The target was an OmpA-like domain-containing protein from Oceanospirillaceae.

Target sequence: MSRNGKVSDNHRWLVSYADYMTLLCAFFIMMYAIELVDEQEGEVIRDRIQNLFTPPNAMPEPPPLDTSLFNDGNGLLPLVADIRQVAQLIQETDDIVVEGEEDWITVSLNADVLFAPGETRIRDSALPLLQRIAEELRPWPYPINVQGHADDTPTRAGITNWEISALRAASVVQNLVLYGVAPQRMAAMGLSHYHPAEPGATDEARQQNRRVVLYMTQDDQAAPWSRPKP

Starting nanobody (both chains numbered sequentially): QVQLVESGGGLVQAGDSLRLSCAASGRIPDNAKLGWFRQAPGKERERVASIFWSKDFIDYADSVKGRFTISRDNAKRTLYLQMNTLKPEDTAVYYCAARLDYDNLYWGQGTQVTVSS

Computed backbone of the complex, before any changes:
């Protein structure tokens, strides 16, 4: 590697021949060294390769991203407070229910606010609400599970309560991502009508059961799809 | 984009006080979380204290609770750590850090604090 530092611009035509041989040797030495180390050593090798292409007096590389270092005793309580404030400021309805503790939060959104009947596309009137929720969710590092729920009534032919609940969850995910929530945090699921918030077959119960629930937790066992470990 | 620069470190005796400062160049969003971290030789980096940029949520590691105080000055875009009753085990490189969102984590270069007995 020090041999590459000896080559100057005044020798470019001569260096093209010698540089080919030097680059080939350096390439094979690098490949040989990489094959001798495991994958965690490969990360160290990559850092050293970057140093070879950076002047030796360059500042030290920053530490790896590790947002878990910001975990603290407040947990998710600041987010619970922020989303409750969003609900109060926009709240002209009782269709946003926020619950949570230090380690988890749920935001339950009434599907009738988000979607026209039988539809899976978000109403234009609901987009400002999703934008505000996304703005509060975006700074947090934790995974988000978006859970679609249907009521117990039949859908039209060719689509099931599994499908409509899953597609509705996906539509909410797509809009949250559009508004800046990292897609790596997101999962969508449809739960059909088998997990009602309010048991029973009344119109009131069915309205409460038609919902999309945003669930976020610090417990990475609850979100295996978001684990960043190699 | 944010750059963080720590200052105020040094060599002090046990029982003394120091105040660390962290100047931010760039816009810090209201929902950002900032903190002070430290890394002693041979140890893993640990959180010392954290604070939200525009919210009144503060947390301290148990080892420093009651002795250290984190604060911020939003107008100067500066984060502070007042360290009182310093102990030799507080000897470490202290880092300022900011989490602006999921993929937007920034670290300062660190400032050395050495506490002699």

All structures here were modeled, so every effect on binding is a prediction rather than a measurement.

## Mutant 1: Asp103Tyr

Asp103, in the binder's CDR3 loop, only grazed target Leu65. With tyrosine there, the mutant ranked far worse than the starting design, which remained the reference. No reliable binding pose emerged, and the aspartate's marginal contact did not explain so large a drop.

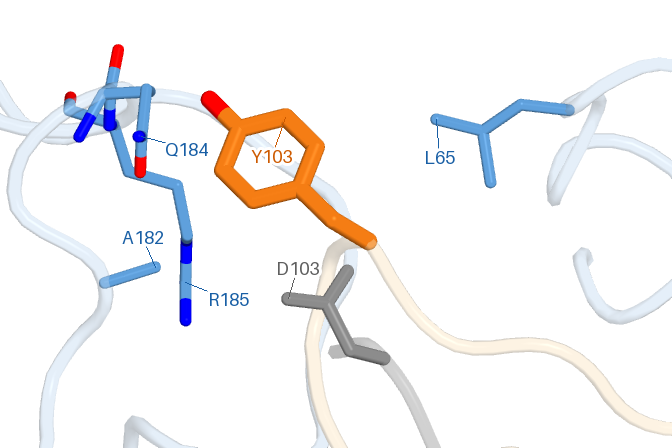
Asp103Tyr near target Leu65, Ala182, Gln184 and Arg185, with the old side chain gray, the new one orange and target residues blue. The close-ups each come from a single predicted structure, whose polar contacts are dashed; only those that persist from model to model count as bonds in the text.

## Mutant 2: Phe57Ile + Asp103Asn

Phe57 in CDR2 lay against target Asn74, Leu77 and Pro78, while binder Asp103 brushed target Leu65. The calculation strongly disfavored this pair and could not place the binder with confidence. Isoleucine may have covered the proline less well than a flat ring, but either mutation could have been responsible.

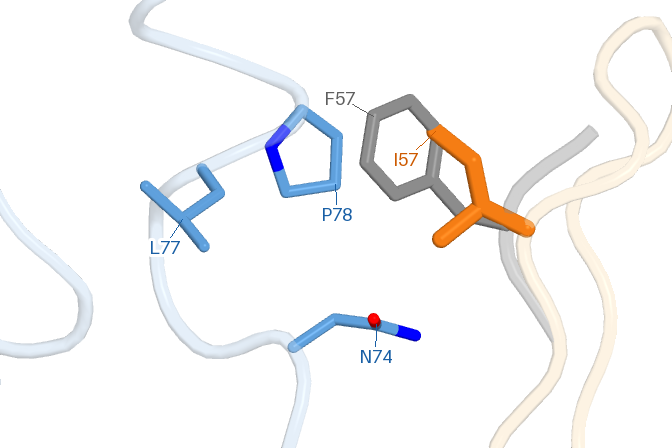
Phe57Ile overlaid on the reference pose, beside target Asn74, Leu77 and Pro78.

## Mutant 3: Arg99Ile

Arg99 in CDR3 touched target Thr67, Phe70 and Pro141 and hydrogen-bonded to the backbone of Pro139. The isoleucine mutant was predicted to bind far worse, and its pose was uncertain. Arginine combines a long stem for packing with a tip that donates hydrogen bonds, and a short, branched hydrocarbon probably could not fill both roles.

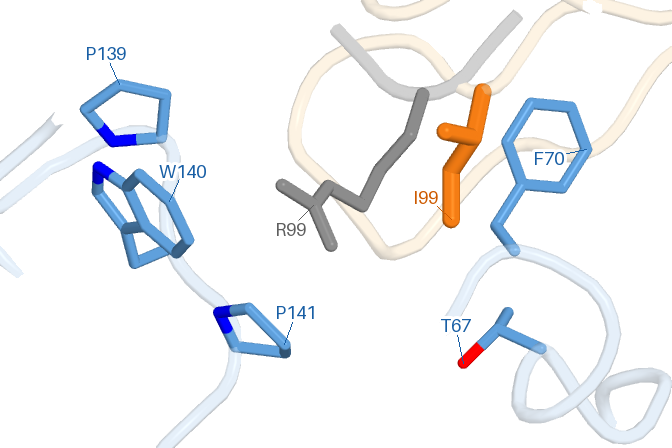
Arg99Ile among target Thr67, Phe70, Pro139, Trp140 and Pro141.

## Mutant 4: Leu105Tyr

Leu105 in CDR3 rested against target Leu65 and Phe70. Tyrosine ranked better, and this mutant became the reference.

The new ring kept the contact with target Phe70 and met Thr67 in place of Leu65. A broad aromatic side chain with a polar tip plausibly suited this partly polar patch. Changes elsewhere may also have mattered: binder Asp101 gained a salt bridge to target Arg138, while binder Asn31 lost its hydrogen bond to the backbone of target Glu135.

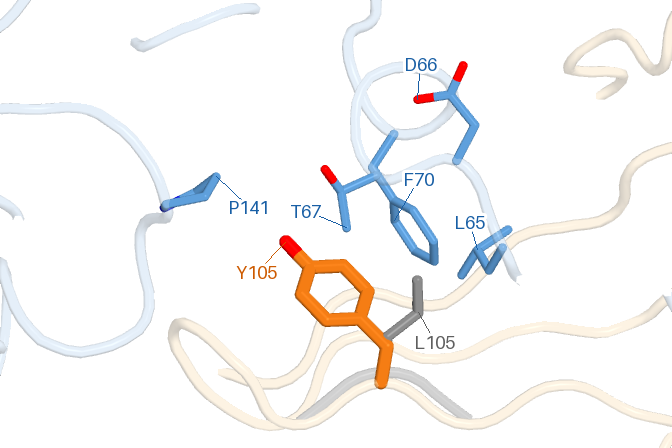
Leu105Tyr with target Leu65, Asp66, Thr67, Phe70 and Pro141.

## Mutant 5: Ser50Asn

Ser50 in CDR2 formed a hydrogen bond with target Asp72. Asparagine ranked about the same and was not carried forward. Its amide preserved that bond and added another to the backbone of target Phe70. Polar groups must shed water to pair at an interface, a cost that may have canceled the gain.

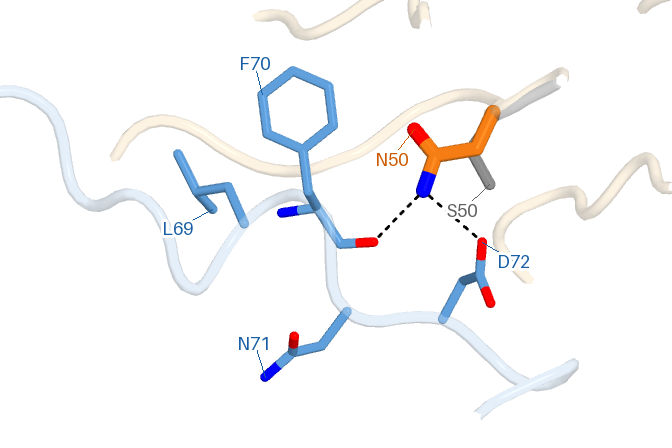
Ser50Asn beside target Leu69, Phe70, Asn71 and Asp72.

## Mutant 6: Arg99Gln + Asp103Tyr

In the reference, binder Arg99 contacted target Phe70 and bonded to the Pro139 backbone, whereas binder Asp103 had no consistent partner. The double mutant ranked far worse.

In a shifted pose, binder Tyr103 reached target Ala182 and hydrogen-bonded to Gln184. Binder Gln99 still touched target Phe70 but lacked the bond to Pro139. That loss was a plausible cause, given the Arg99Ile result, although this mutant did not isolate it.

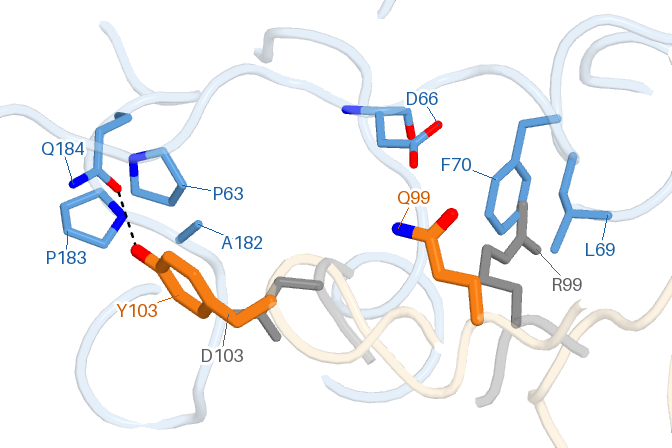
Arg99Gln + Asp103Tyr with target residues including Leu69, Phe70, Ala182 and Gln184.

## Mutant 7: Tyr105Val

Binder Tyr105 lay across target Thr67 and Phe70. Valine at this position was disfavored by the calculation. It touched both residues and target Asp66 too, but the binder moved, and its Asp101 lost the salt bridge to target Arg138. Since leucine and valine both ranked below tyrosine, the larger ring probably supported a better seating of CDR3.

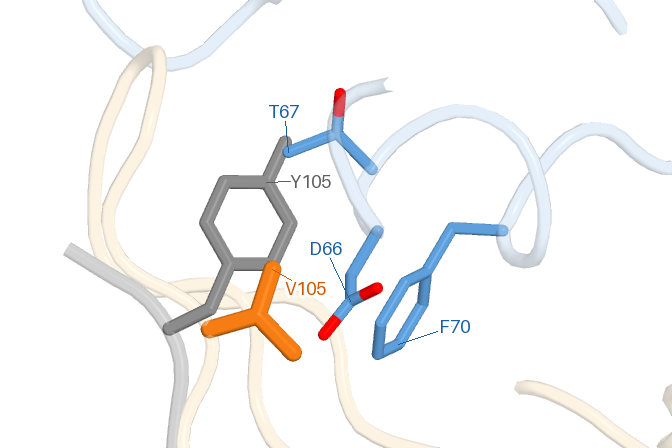
Tyr105Val near target Asp66, Thr67 and Phe70, with the reference binder overlaid on the new pose.

## Mutant 8: Lys33Tyr

Lys33 in CDR1 formed a salt bridge with target Asp72, leaned on Phe70 and hydrogen-bonded to that residue's backbone. With tyrosine, the nanobody was predicted to bind far worse. No dependable pose was found. A rigid, neutral ring could not supply the charge pairing, and its bulk may have added to the penalty.

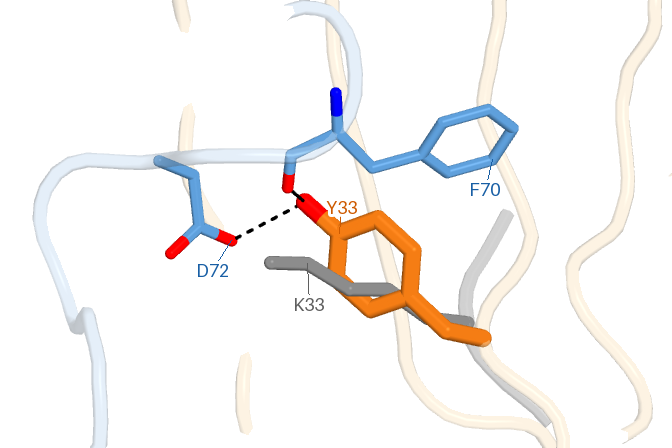
Lys33Tyr beside target Phe70 and Asp72.

## Mutant 9: Phe57Tyr + Tyr105Gln

Binder Phe57 covered target Asn74, Leu77 and Pro78, and binder Tyr105 covered target Thr67 and Phe70. Changing both was heavily disfavored and left the binding mode unresolved. Glutamine removed the ring that had helped at position 105, while the added hydroxyl at 57 may have been hard to accommodate. Their effects could not be separated.

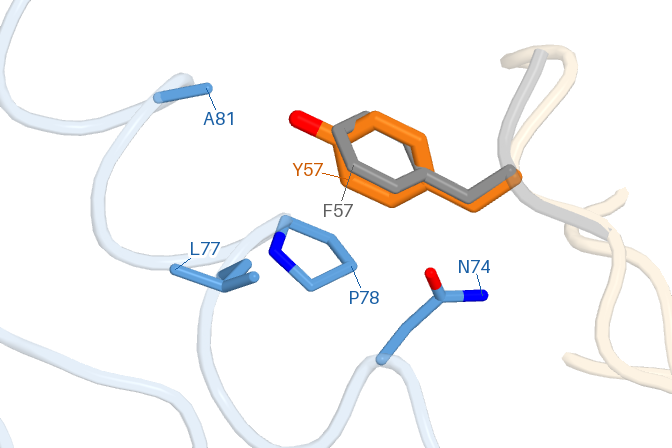
Phe57Tyr superimposed on the reference pose, near target Asn74, Leu77, Pro78 and Ala81.

## Mutant 10: Lys33Gly

This mutation removed the binder side chain that engaged target Phe70 and Asp72. The mutant ranked far worse, with no convincing pose. Glycine can loosen a loop, but the similar result with bulky tyrosine suggested a shared cause: the loss of lysine's positive charge and its bond to the target backbone.

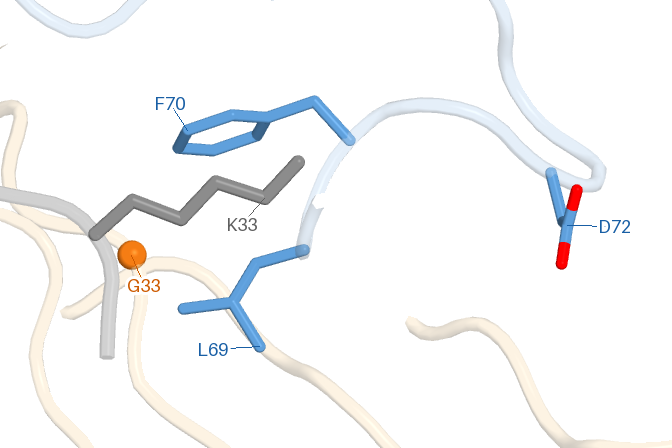
Lys33Gly with target Leu69, Phe70 and Asp72.

## Mutant 11: Asp59Phe

Asp59 in CDR2 sat against target Asp72, close to a like charge, and hydrogen-bonded to the backbone of target Gly73. The phenylalanine mutant was predicted to bind far worse and could not be reliably positioned. Any relief from repulsion was apparently outweighed by the lost hydrogen bond or by the difficulty of fitting a large nonpolar ring against a polar loop.

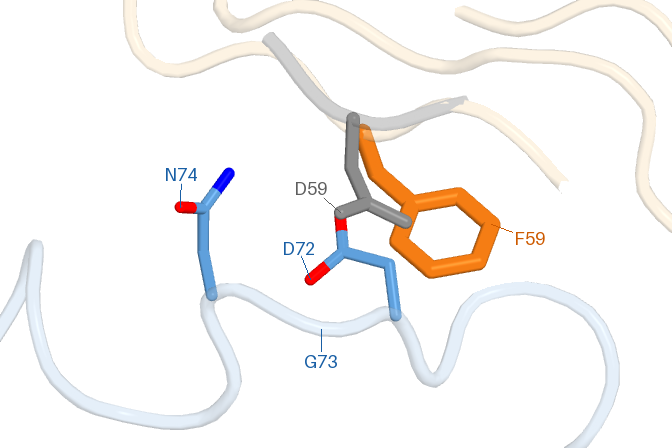
Asp59Phe overlaid on the reference pose, beside target Asp72, Gly73 and Asn74.

## Mutant 12: Asn31Thr + Phe57Leu

Asn31 in CDR1 touched target Pro139, while binder Phe57 met target Asn74, Leu77 and Pro78. Together, the mutations ranked worse than the reference.

The pose shifted, bringing binder Thr31 against target Pro139, Trp140 and Pro141, and binder Leu57 against target Pro78 and Trp140. Binder Arg47 and Ser50 lost their hydrogen bonds to the target's Asn71 backbone and Asp72, respectively. The new packing seemed a poor trade for those bonds, though neither mutation could be blamed alone.

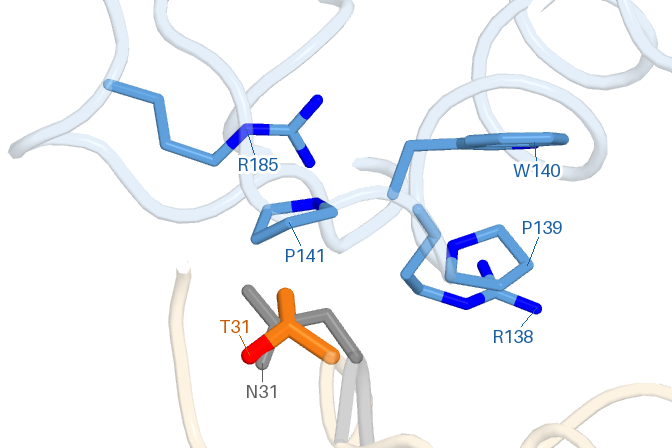
Asn31Thr near target Arg138, Pro139, Trp140 and Pro141, with the reference binder superimposed on the new pose.

## Mutant 13: Leu100Val + Asp103Tyr

In CDR3, Leu100 only skimmed target Pro139, and binder Asp103 made no lasting contact. The calculation favored this pair, and the mutant became the reference.

Binder Val100 stayed at the margin, while Tyr103 settled against target Ala182 and Gln184 and hydrogen-bonded to the latter. Neighboring binder Tyr102 also gained contact with Gln184, although the salt bridge from binder Asp101 to target Arg138 disappeared.

The new tyrosine contacts offered a likely explanation, yet Asp103Tyr alone had ranked far worse in the starting design. Its value may have depended on Val100, Tyr105 or both, so the credit belonged to the combination.

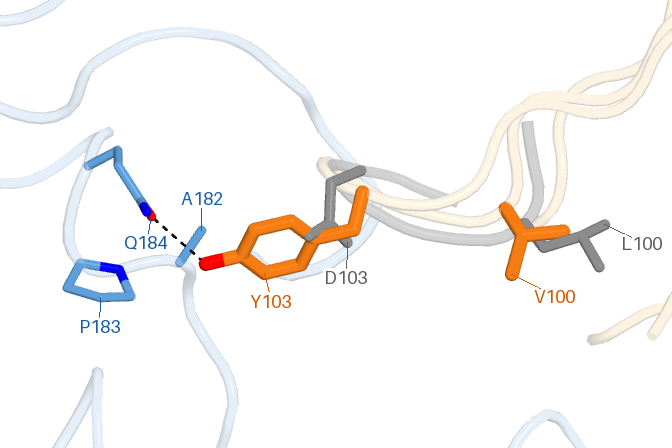
Leu100Val + Asp103Tyr with target Ala182, Pro183 and Gln184, the reference binder overlaid on the new pose.

## Mutant 14: Arg99Leu + Tyr105Pro

Binder Arg99 contacted target Phe70 and Pro141 and bonded to the Pro139 backbone, while binder Tyr105 lay on target Thr67 and Phe70. This mutant ranked far worse and was not kept.

Both new residues touched target Thr67 and Phe70, and the leucine also reached Pro141, but the bond to Pro139 was gone. The pose moved, and binder Ser50 lost its bond to target Asp72. Nonpolar contact probably could not replace arginine's hydrogen bond, and proline may also have constrained CDR3 unfavorably.

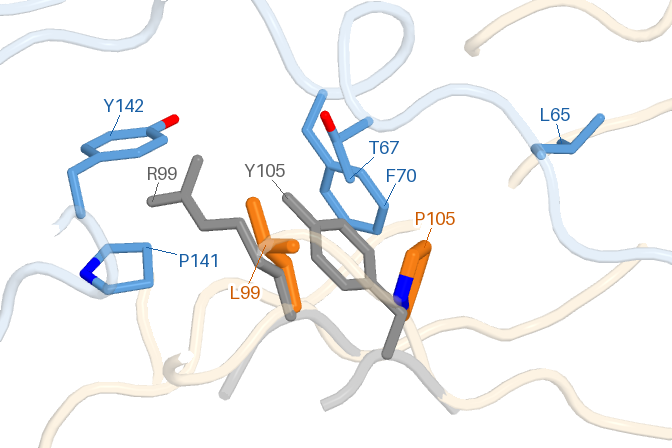
Arg99Leu + Tyr105Pro near target Thr67, Phe70 and Pro141, with the reference binder overlaid on the new pose.

## What the predictions favored

The best design was mutant 13, carrying Leu100Val + Asp103Tyr + Leu105Tyr. It ranked far better than the start, and its interface was modeled with confidence.

Final sequence: QVQLVESGGGLVQAGDSLRLSCAASGRIPDNAKLGWFRQAPGKERERVASIFWSKDFIDYADSVKGRFTISRDNAKRTLYLQMNTLKPEDTAVYYCAARVDYYNYYWGQGTQVTVSS

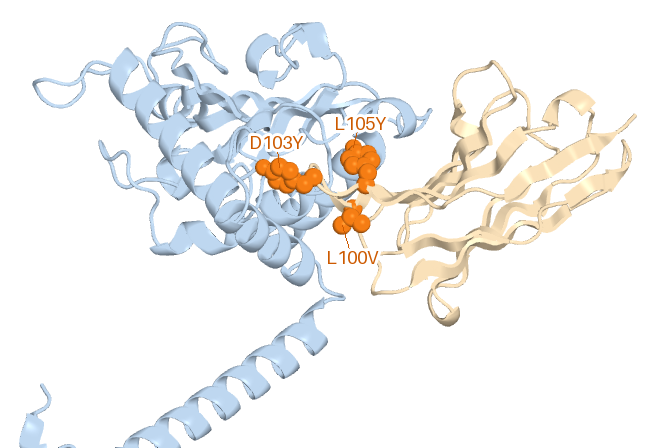
The whole final complex, with the target pale blue, the binder pale orange and side chains that differ from the start shown as orange spheres.

The predictions favored a polar grip on the target loop from Phe70 to Asn74: a positive lysine at binder position 33, a small hydrogen-bonding residue at 50 (serine or asparagine), and aspartate at 59 despite the nearby like charge. Binder Arg99 linked target Phe70 to the Pro139 backbone, and every mutant lacking it ranked far worse.

Aromatic binder residues surrounded this core. Tyrosine was preferred to leucine or valine at 105, against target Thr67 and Phe70. Binder Phe52 and Phe57 covered target Pro78, although position 52 was never varied and 57 changed only in pairs. Binder Tyr102 and Tyr103 met target Ala182 and Gln184, with Tyr103 favored only alongside Val100 and Tyr105.

The calculations argued against trading the charged, backbone-bonding side chains at binder positions 33, 59 and 99 for neutral ones, against shrinking the side chain at 105, and against gaining packing at the expense of hydrogen bonds around target Asp72.